Scientist: The surface this nanobody covers is a patch of helices, strands and loops that mixes acidic and aromatic side chains. It belongs to a polymerase beta nucleotidyltransferase domain-containing protein from Candidatus Shapirobacteria.

The target is: MKKIYKNIALKYASILNKNGINVDALYLFGSRIKGTNDKYSDLDTCIVSKSFGEDRVKNSADLYFYTKNASPLIEPHPFSLTDFKDKSNDFAQEIQKTGVRII

The starting binder, our first parent, is: QVKLEESGGGLVQAGGSLRLSCAASGSISRIRYVGWFRQAPGKEREFVADIYLKRGYTYYADSVKGRFTIYRDNYKNTVYLQMNSLKPEDTAVYYCNALQGRPFPVYWGQGTQVTVSS

The two are predicted to dock like this:
């Protein structure tokens, strides 16, 4: 994994924490982590937060808002603590299996 | 510009099933997520389910998990919500929405009424 991706992720987490979105975990995943990306690929960024409720549109909007302060590459994906730990959540399971935990 | 059109609502007995459709048109290649929310009279709008179109991963509210299934038809640019084992508390107007990539606009459909009688 390129060091630049880790630096982008840490900057993004800092911005989120400063703005009331507690970052309980951060995973990078997807093509840039698998090495199957092209130069236009997103940096898929999973944010696990106790600040997130069930309204995923609101959670996504909050995460997208702060990408402008970190990097245009970021594609954020919100998860509550509960849903990220749920073994029946296929997306959460894929991220845990194939992603890299930064925080 | 994305336009969303819901259909498939109606009246059904408790224990029954309905399938809602959300047909998308316009600039659909940039859509990242499609989801469903519902709102009963006098209540706040609540999340039901969504699907991440890039990989097909789904996410459900606890209240509908195991009973509702969200899925897409790539051929028709349509996302469906299959609702099984319906209960009177599922009665609401159901709205689909779409989240695009930058600048992250959210689009909403007009809503479709679902009424579950006991």

Colleague: All structures and binding effects here are model predictions, not laboratory measurements. Numbering runs sequentially along each chain, and mutations are always in the binder.

Scientist: What about Lys54→Arg/Asn97→Leu? Lys54, in CDR2, forms a salt bridge with target Asp44, while Asn97, in CDR3, grazes target Val57.

Colleague: The pair is predicted to weaken binding. No reliable pose emerges, so the cause is unclear.

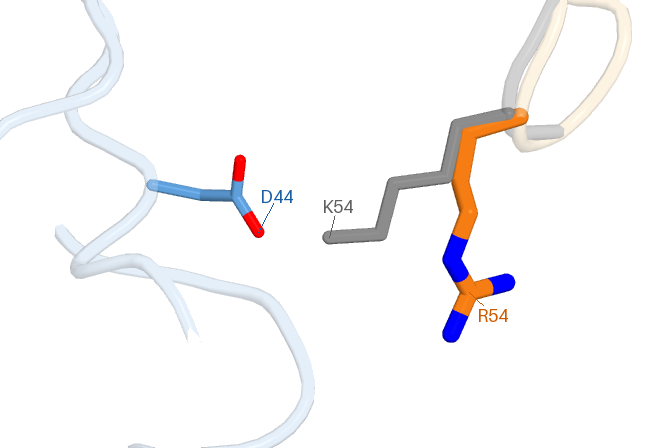
Lys54→Arg is overlaid on the parent's pose near Asp44, with the old side chain gray, the new orange and target residues blue. Only one of the repeated predictions is pictured each time, with dashes for its possible hydrogen bonds; some don't hold up in repeat predictions, and the text doesn't count them.

Scientist: And Arg32→His/Phe104→Gln? Arg32, in CDR1, pairs with target Asp42 and Glu75, and Phe104, in CDR3, rests on target Tyr64.

Colleague: This mutant scores about level with the parent, which stays. His32 hydrogen-bonds to Tyr64 and Glu75, perhaps offsetting the lost salt bridges and Gln104's lack of a steady partner.

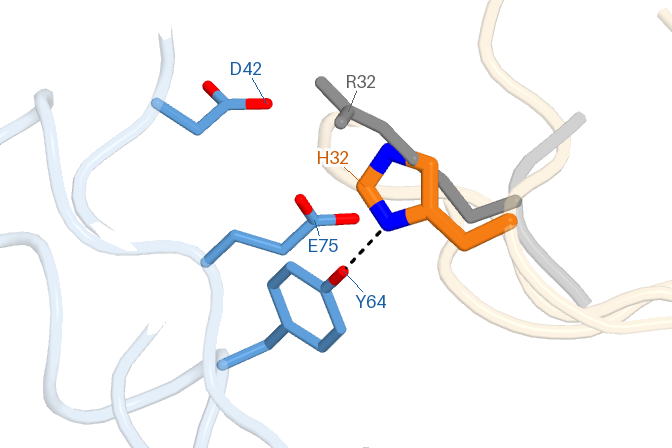
Arg32→His is shown with target Asp42, Tyr64 and Glu75.

Scientist: Take Arg32→His/Tyr52→Lys/Val106→Gly. Besides Arg32's salt bridges, this involves CDR2's Tyr52, against target His77 and Phe91, and CDR3's Val106, against target Val57.

Colleague: It is far less likely to bind, by the model, and has no dependable pose. His32 was tolerated before, so suspicion falls on lost packing at the other two positions.

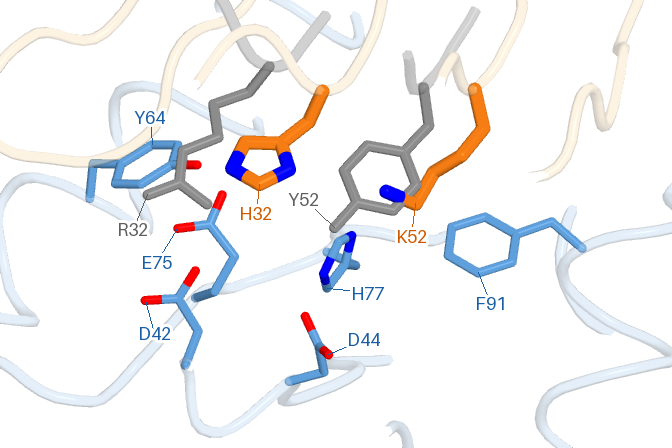
Arg32→His/Tyr52→Lys is shown with target Glu75, His77 and Phe91.

Scientist: How does Arg55→Tyr/Phe104→Pro fare? Arg55, in CDR2, lies near target Lys34, and Phe104 meets target Tyr64.

Colleague: It is predicted to boost binding greatly and becomes the parent. Tyr55 lies against target Phe29 and Gly30 and hydrogen-bonds to the backbone of target Ser31, while Pro104 keeps the Tyr64 contact. Relieving repulsion between positive charges and stiffening CDR3 could both help, but their shares are unknown.

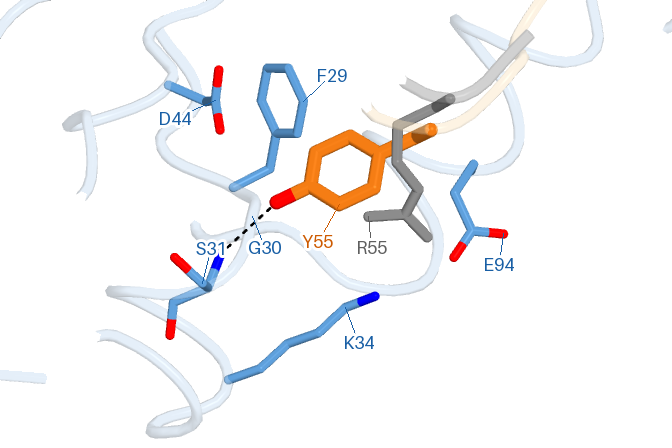
Arg55→Tyr is shown with target Phe29, Gly30, Ser31 and Lys34.

Scientist: Consider Gly101→Leu/Arg102→Lys in CDR3. Gly101 brushes target Tyr64, and Arg102 touches target Thr67 and hydrogen-bonds to the target backbone at Pro72 and Ile74.

Colleague: That scores far below the parent. Leu101 presses against Tyr64 and target Glu75, Lys102 has no stable partner, and binder Tyr55 loses its hydrogen bond. The added bulk may displace the binder.

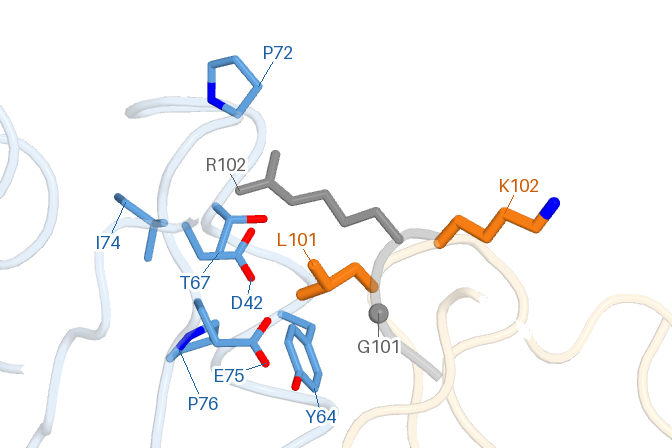
Gly101→Leu/Arg102→Lys is shown with target Tyr64, Pro72, Ile74 and Glu75.

Scientist: What of Tyr52→Pro/Asn97→Pro/Leu99→Pro? Tyr52 now hydrogen-bonds to target Asp44 besides meeting His77 and Phe91. Asn97 skims target Val57, and CDR3's Leu99 touches target Tyr64.

Colleague: It is computed to be highly unfavorable, with no trustworthy pose. Proline restricts the backbone and lacks an amide hydrogen, so three could distort the loops.

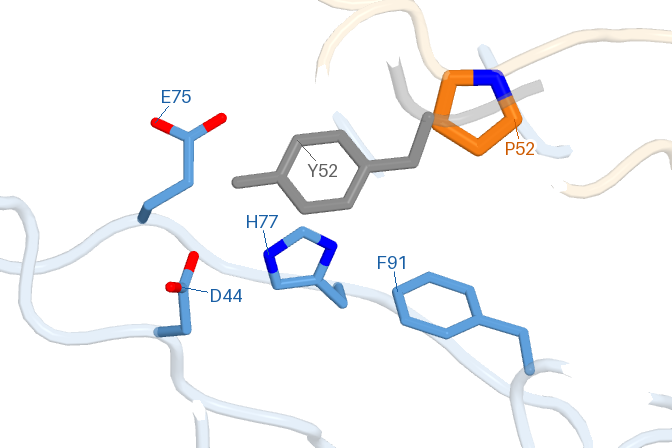
Tyr52→Pro is shown with target Asp44, His77 and Phe91.

Scientist: And Gln100→Lys/Gly101→Leu, where both CDR3 residues only graze target Tyr64?

Colleague: The model predicts sharply diminished binding. Lys100 finds no lasting contact, Leu101 meets target Glu75, and binder Tyr52 loses its bond to target Asp44. Leucine at 101 is again a suspect.

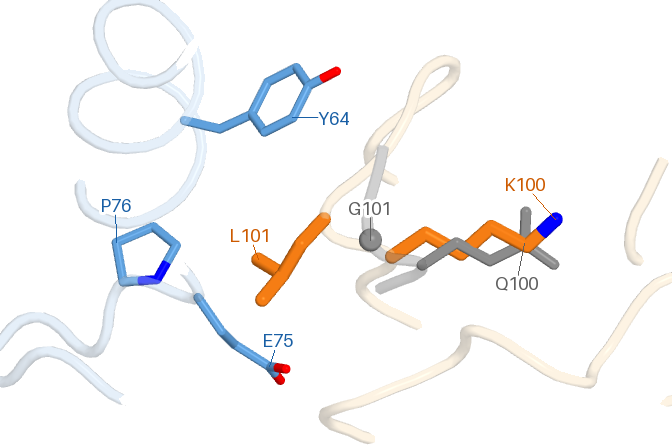
Gln100→Lys/Gly101→Leu is shown with target Tyr64, Glu75 and Pro76.

Scientist: Then Tyr55→Leu/Leu99→Ile? Tyr55 contacts target Phe29, Gly30 and Ser31, and Leu99 contacts target Tyr64.

Colleague: This one is less likely to bind, by the model. Ile99 reaches target Val57, Ser60 and Tyr64, but Leu55 barely meets Phe29. Losing tyrosine's ring and hydroxyl may outweigh the extra packing.

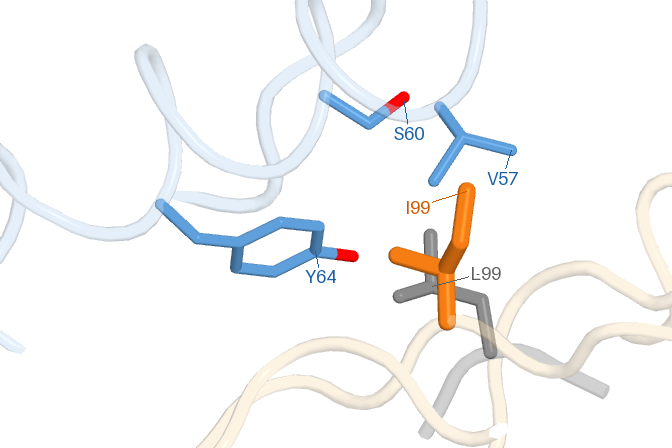
Leu99→Ile is shown with target Val57, Ser60 and Tyr64.

Scientist: Within CDR2, what about Asp50→Leu/Tyr52→Arg/Thr58→Ile? Asp50 pairs with target Arg56, Tyr52 meets target Asp44, His77 and Phe91, and Thr58 skims target Asn89 and Phe91.

Colleague: Binding is predicted to weaken greatly, and the pose is uncertain. Leucine cannot balance Arg56's charge, and arginine may replace the aromatic ring poorly.

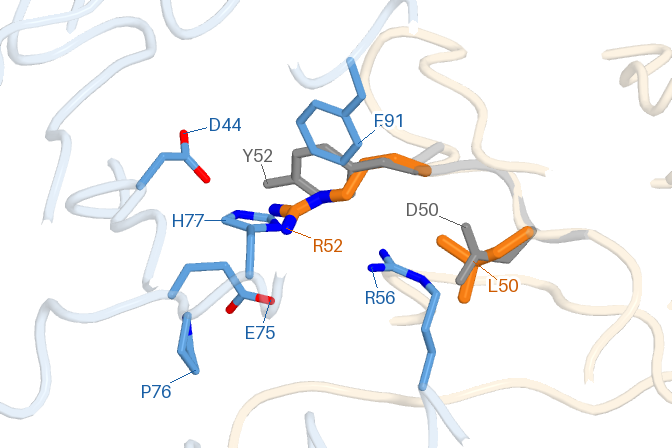
Asp50→Leu/Tyr52→Arg is overlaid on the parent's pose near target Arg56, His77 and Phe91.

Scientist: Suppose we take Tyr52→Ser/Lys54→Arg/Tyr55→Gly. Tyr52 and Lys54 share target Asp44, and Tyr55 covers the target's Phe29 to Ser31.

Colleague: The mutant scores far below the parent and gives no convincing pose. Removing both rings probably strips CDR2 of much of its packing surface.

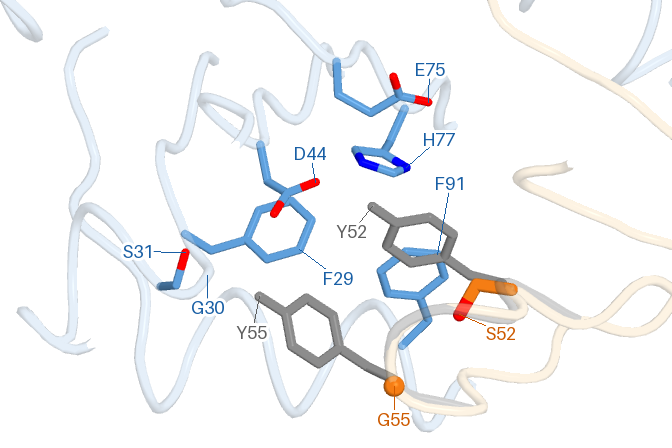
Tyr52→Ser/Tyr55→Gly is overlaid on the parent's pose near target Phe29, Asp44 and His77.

Scientist: How about Thr58→Ile/Leu99→Met? Thr58 lightly touches target Asn89 and Phe91, and Leu99 leans on target Tyr64.

Colleague: Together they are computed to be strongly unfavorable. Without a credible pose, contacts cannot explain why.

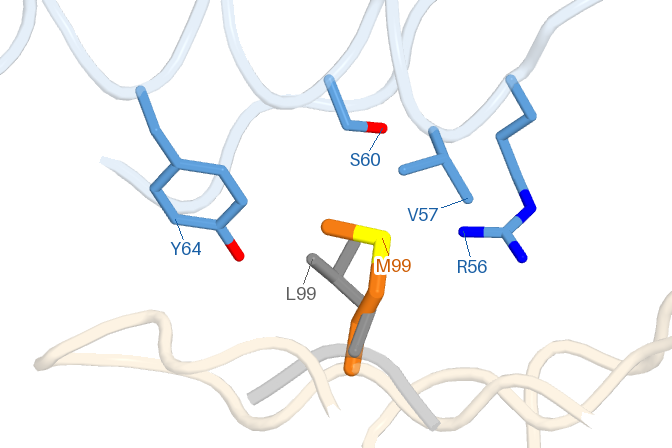
Leu99→Met is shown with target Arg56, Val57, Ser60 and Tyr64.

Scientist: What does Gly101→Leu do alone, given glycine's faint contact with target Tyr64?

Colleague: It is predicted to diminish binding severely. Leu101 lodges against target Glu75 and His77, and binder Tyr33 loses its packing on His77. This suggests the spot suits a tiny or flexible residue, and leucine alone could account for both earlier losses involving it.

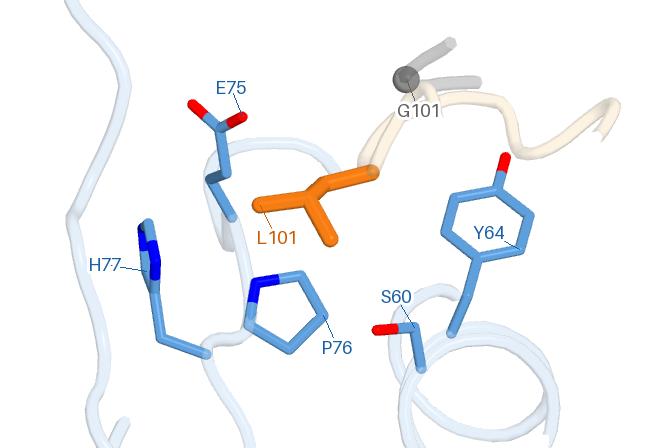
Gly101→Leu is shown with target Tyr64, Glu75 and His77.

Scientist: And Tyr52→Lys/Thr58→Met/Tyr59→Phe? Tyr52 sits on target His77 and Phe91, and Thr58 brushes Phe91. Tyr59, also in CDR2, meets target Arg56 and Phe79 and hydrogen-bonds to target Asp83.

Colleague: By the model, it is much less likely to bind, and its placement is unresolved. Losing Tyr52's ring and Tyr59's hydroxyl could both matter.

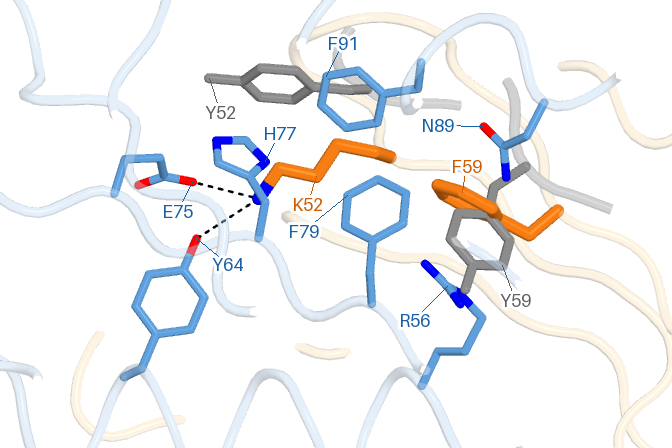
Tyr52→Lys/Tyr59→Phe is shown with target Arg56, His77, Phe79 and Phe91.

Scientist: Tyr57, in CDR2, lies against target Phe91 and Glu94. What happens with Tyr57→Arg?

Colleague: It scores far below the parent. Arg57 keeps Phe91 and forms a salt bridge with Glu94, but binder Tyr52 and Tyr55 exchange their hydrogen-bond partners for new ones. The ring may seat CDR2 in a way a charge pair cannot.

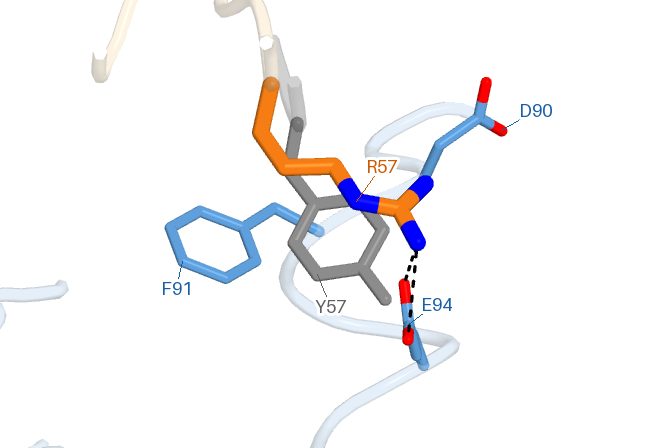
Tyr57→Arg is shown with target Asp90, Phe91 and Glu94.

Scientist: Consider Lys54→Leu/Leu99→Arg/Arg102→Lys. On the target, Lys54 pairs with Asp44, Leu99 touches Tyr64, and Arg102 contacts Thr67, Pro72 and Ile74.

Colleague: The trio is predicted to strengthen binding and becomes the parent. Lys102 bridges to target Asp42 and bonds to Pro72's backbone. Arg99 meets target Val57 despite the like charge of target Arg56 nearby, and Leu54 has no steady partner. The new salt bridge may help, but no mutation can be credited individually.

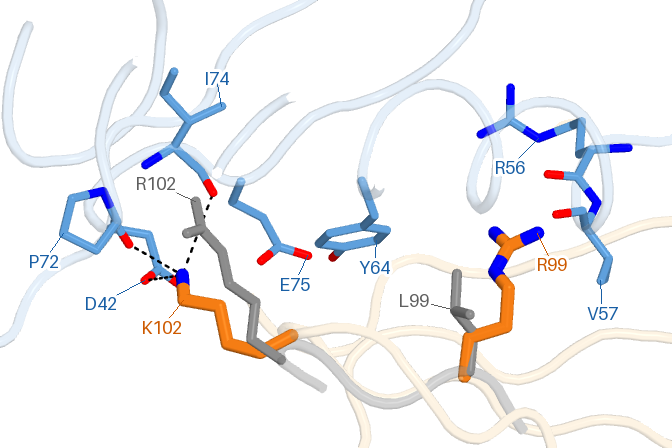
Leu99→Arg/Arg102→Lys is shown with target Asp42, Arg56, Val57 and Pro72.

Scientist: What about Asp50→Ile/Tyr52→Gln/Asn97→Tyr? On the target, Asp50 pairs with Arg56, Tyr52 meets Asp44, His77 and Phe91, and Asn97 grazes Val57.

Colleague: It is computed to be very unfavorable, with no settled pose. Again, removing both the charge pair and the ring is a plausible cause.

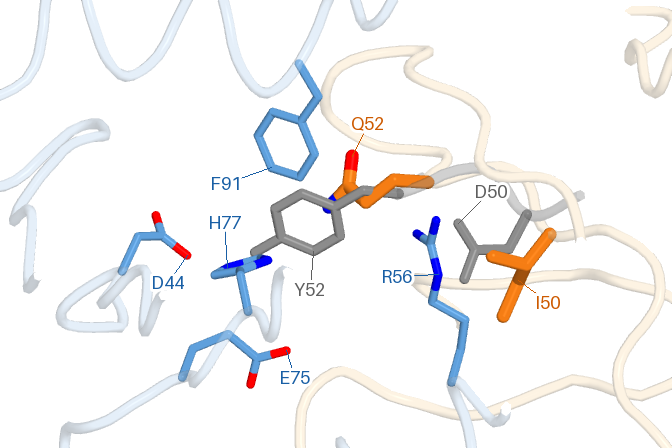
Asp50→Ile/Tyr52→Gln is shown with target Asp44, Arg56, His77 and Phe91.

Scientist: Leu54 has no regular contact with the target. And Leu54→Arg?

Colleague: Predicted binding is essentially unchanged, so Leu54 stays. Arg54 only brushes target Asp44, and binder Tyr55 loses its hydrogen bond. Positive charge here seems to add little.

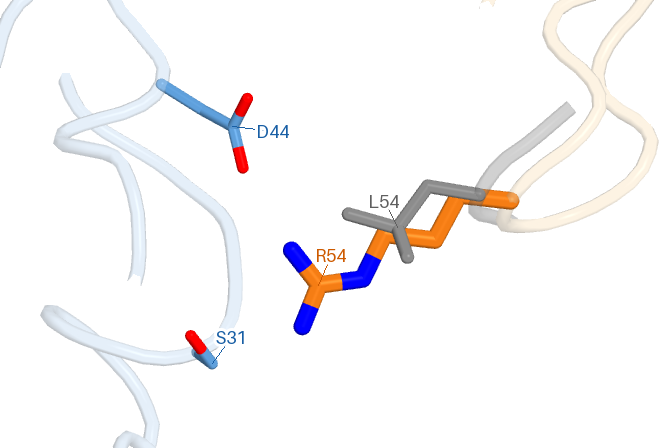
Leu54→Arg is shown with target Ser31 and Asp44.

Scientist: Pro105, in CDR3, also lacks a steady target partner. How does Pro105→Lys do?

Colleague: It is predicted to boost binding and is kept. Lys105 makes no lasting contact either, but binder Arg32 regains a salt bridge with target Glu75 that the parent had lost. The effect may be indirect, through loop shape or overall charge.

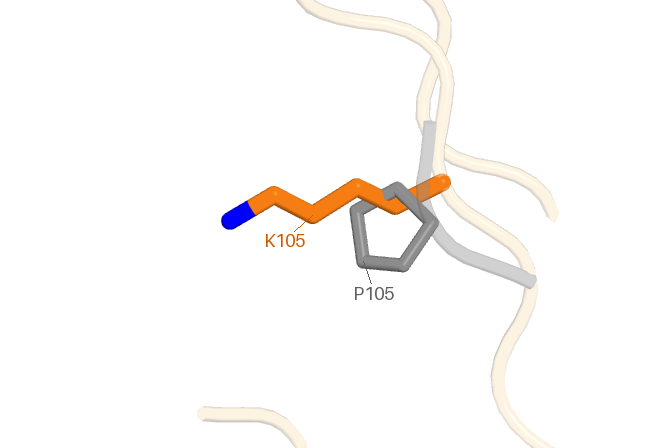
Pro105→Lys is shown with no target residue close enough to draw.

Scientist: Which design comes out best?

Colleague: That last mutant, which has a confidently modelled interface and scores far above the start. It carries Lys54→Leu/Arg55→Tyr/Leu99→Arg/Arg102→Lys/Pro104 in place of phenylalanine, plus Pro105→Lys.

Its sequence is: QVKLEESGGGLVQAGGSLRLSCAASGSISRIRYVGWFRQAPGKEREFVADIYLLYGYTYYADSVKGRFTIYRDNYKNTVYLQMNSLKPEDTAVYYCNARQGKPPKVYWGQGTQVTVSS

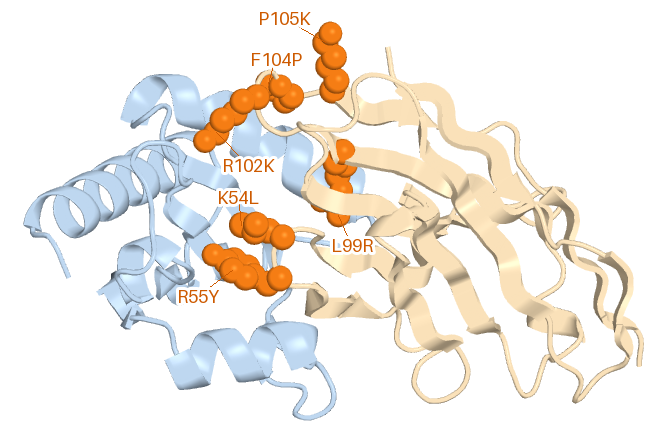
The final complex shows the target in pale blue, the binder in pale orange and changed side chains as orange spheres.

Scientist: So what does this target want?

Colleague: The predictions favor tyrosines in CDR2: Tyr52 against target Asp44, His77 and Phe91, Tyr55 by target Gly30 and Ser31, Tyr57 on target Phe91 and Glu94, and Tyr59 by target Phe79 and Asp83. Only Tyr57 is changed alone, so the case for the others is less direct.

Around them, the favored design matches charges, with binder Asp50 facing target Arg56 and binder Arg32 and Lys102 facing target Asp42. Binder Pro104 covers target Tyr64, while binder Phe37, Val106 and Trp108 give target Val57 hydrophobic company. Position 54 accepts leucine or arginine, and 105 prefers lysine to proline.

The predictions argue against leucine in place of Gly101 and against trading CDR2's rings for small or charged side chains, even when that buys a salt bridge.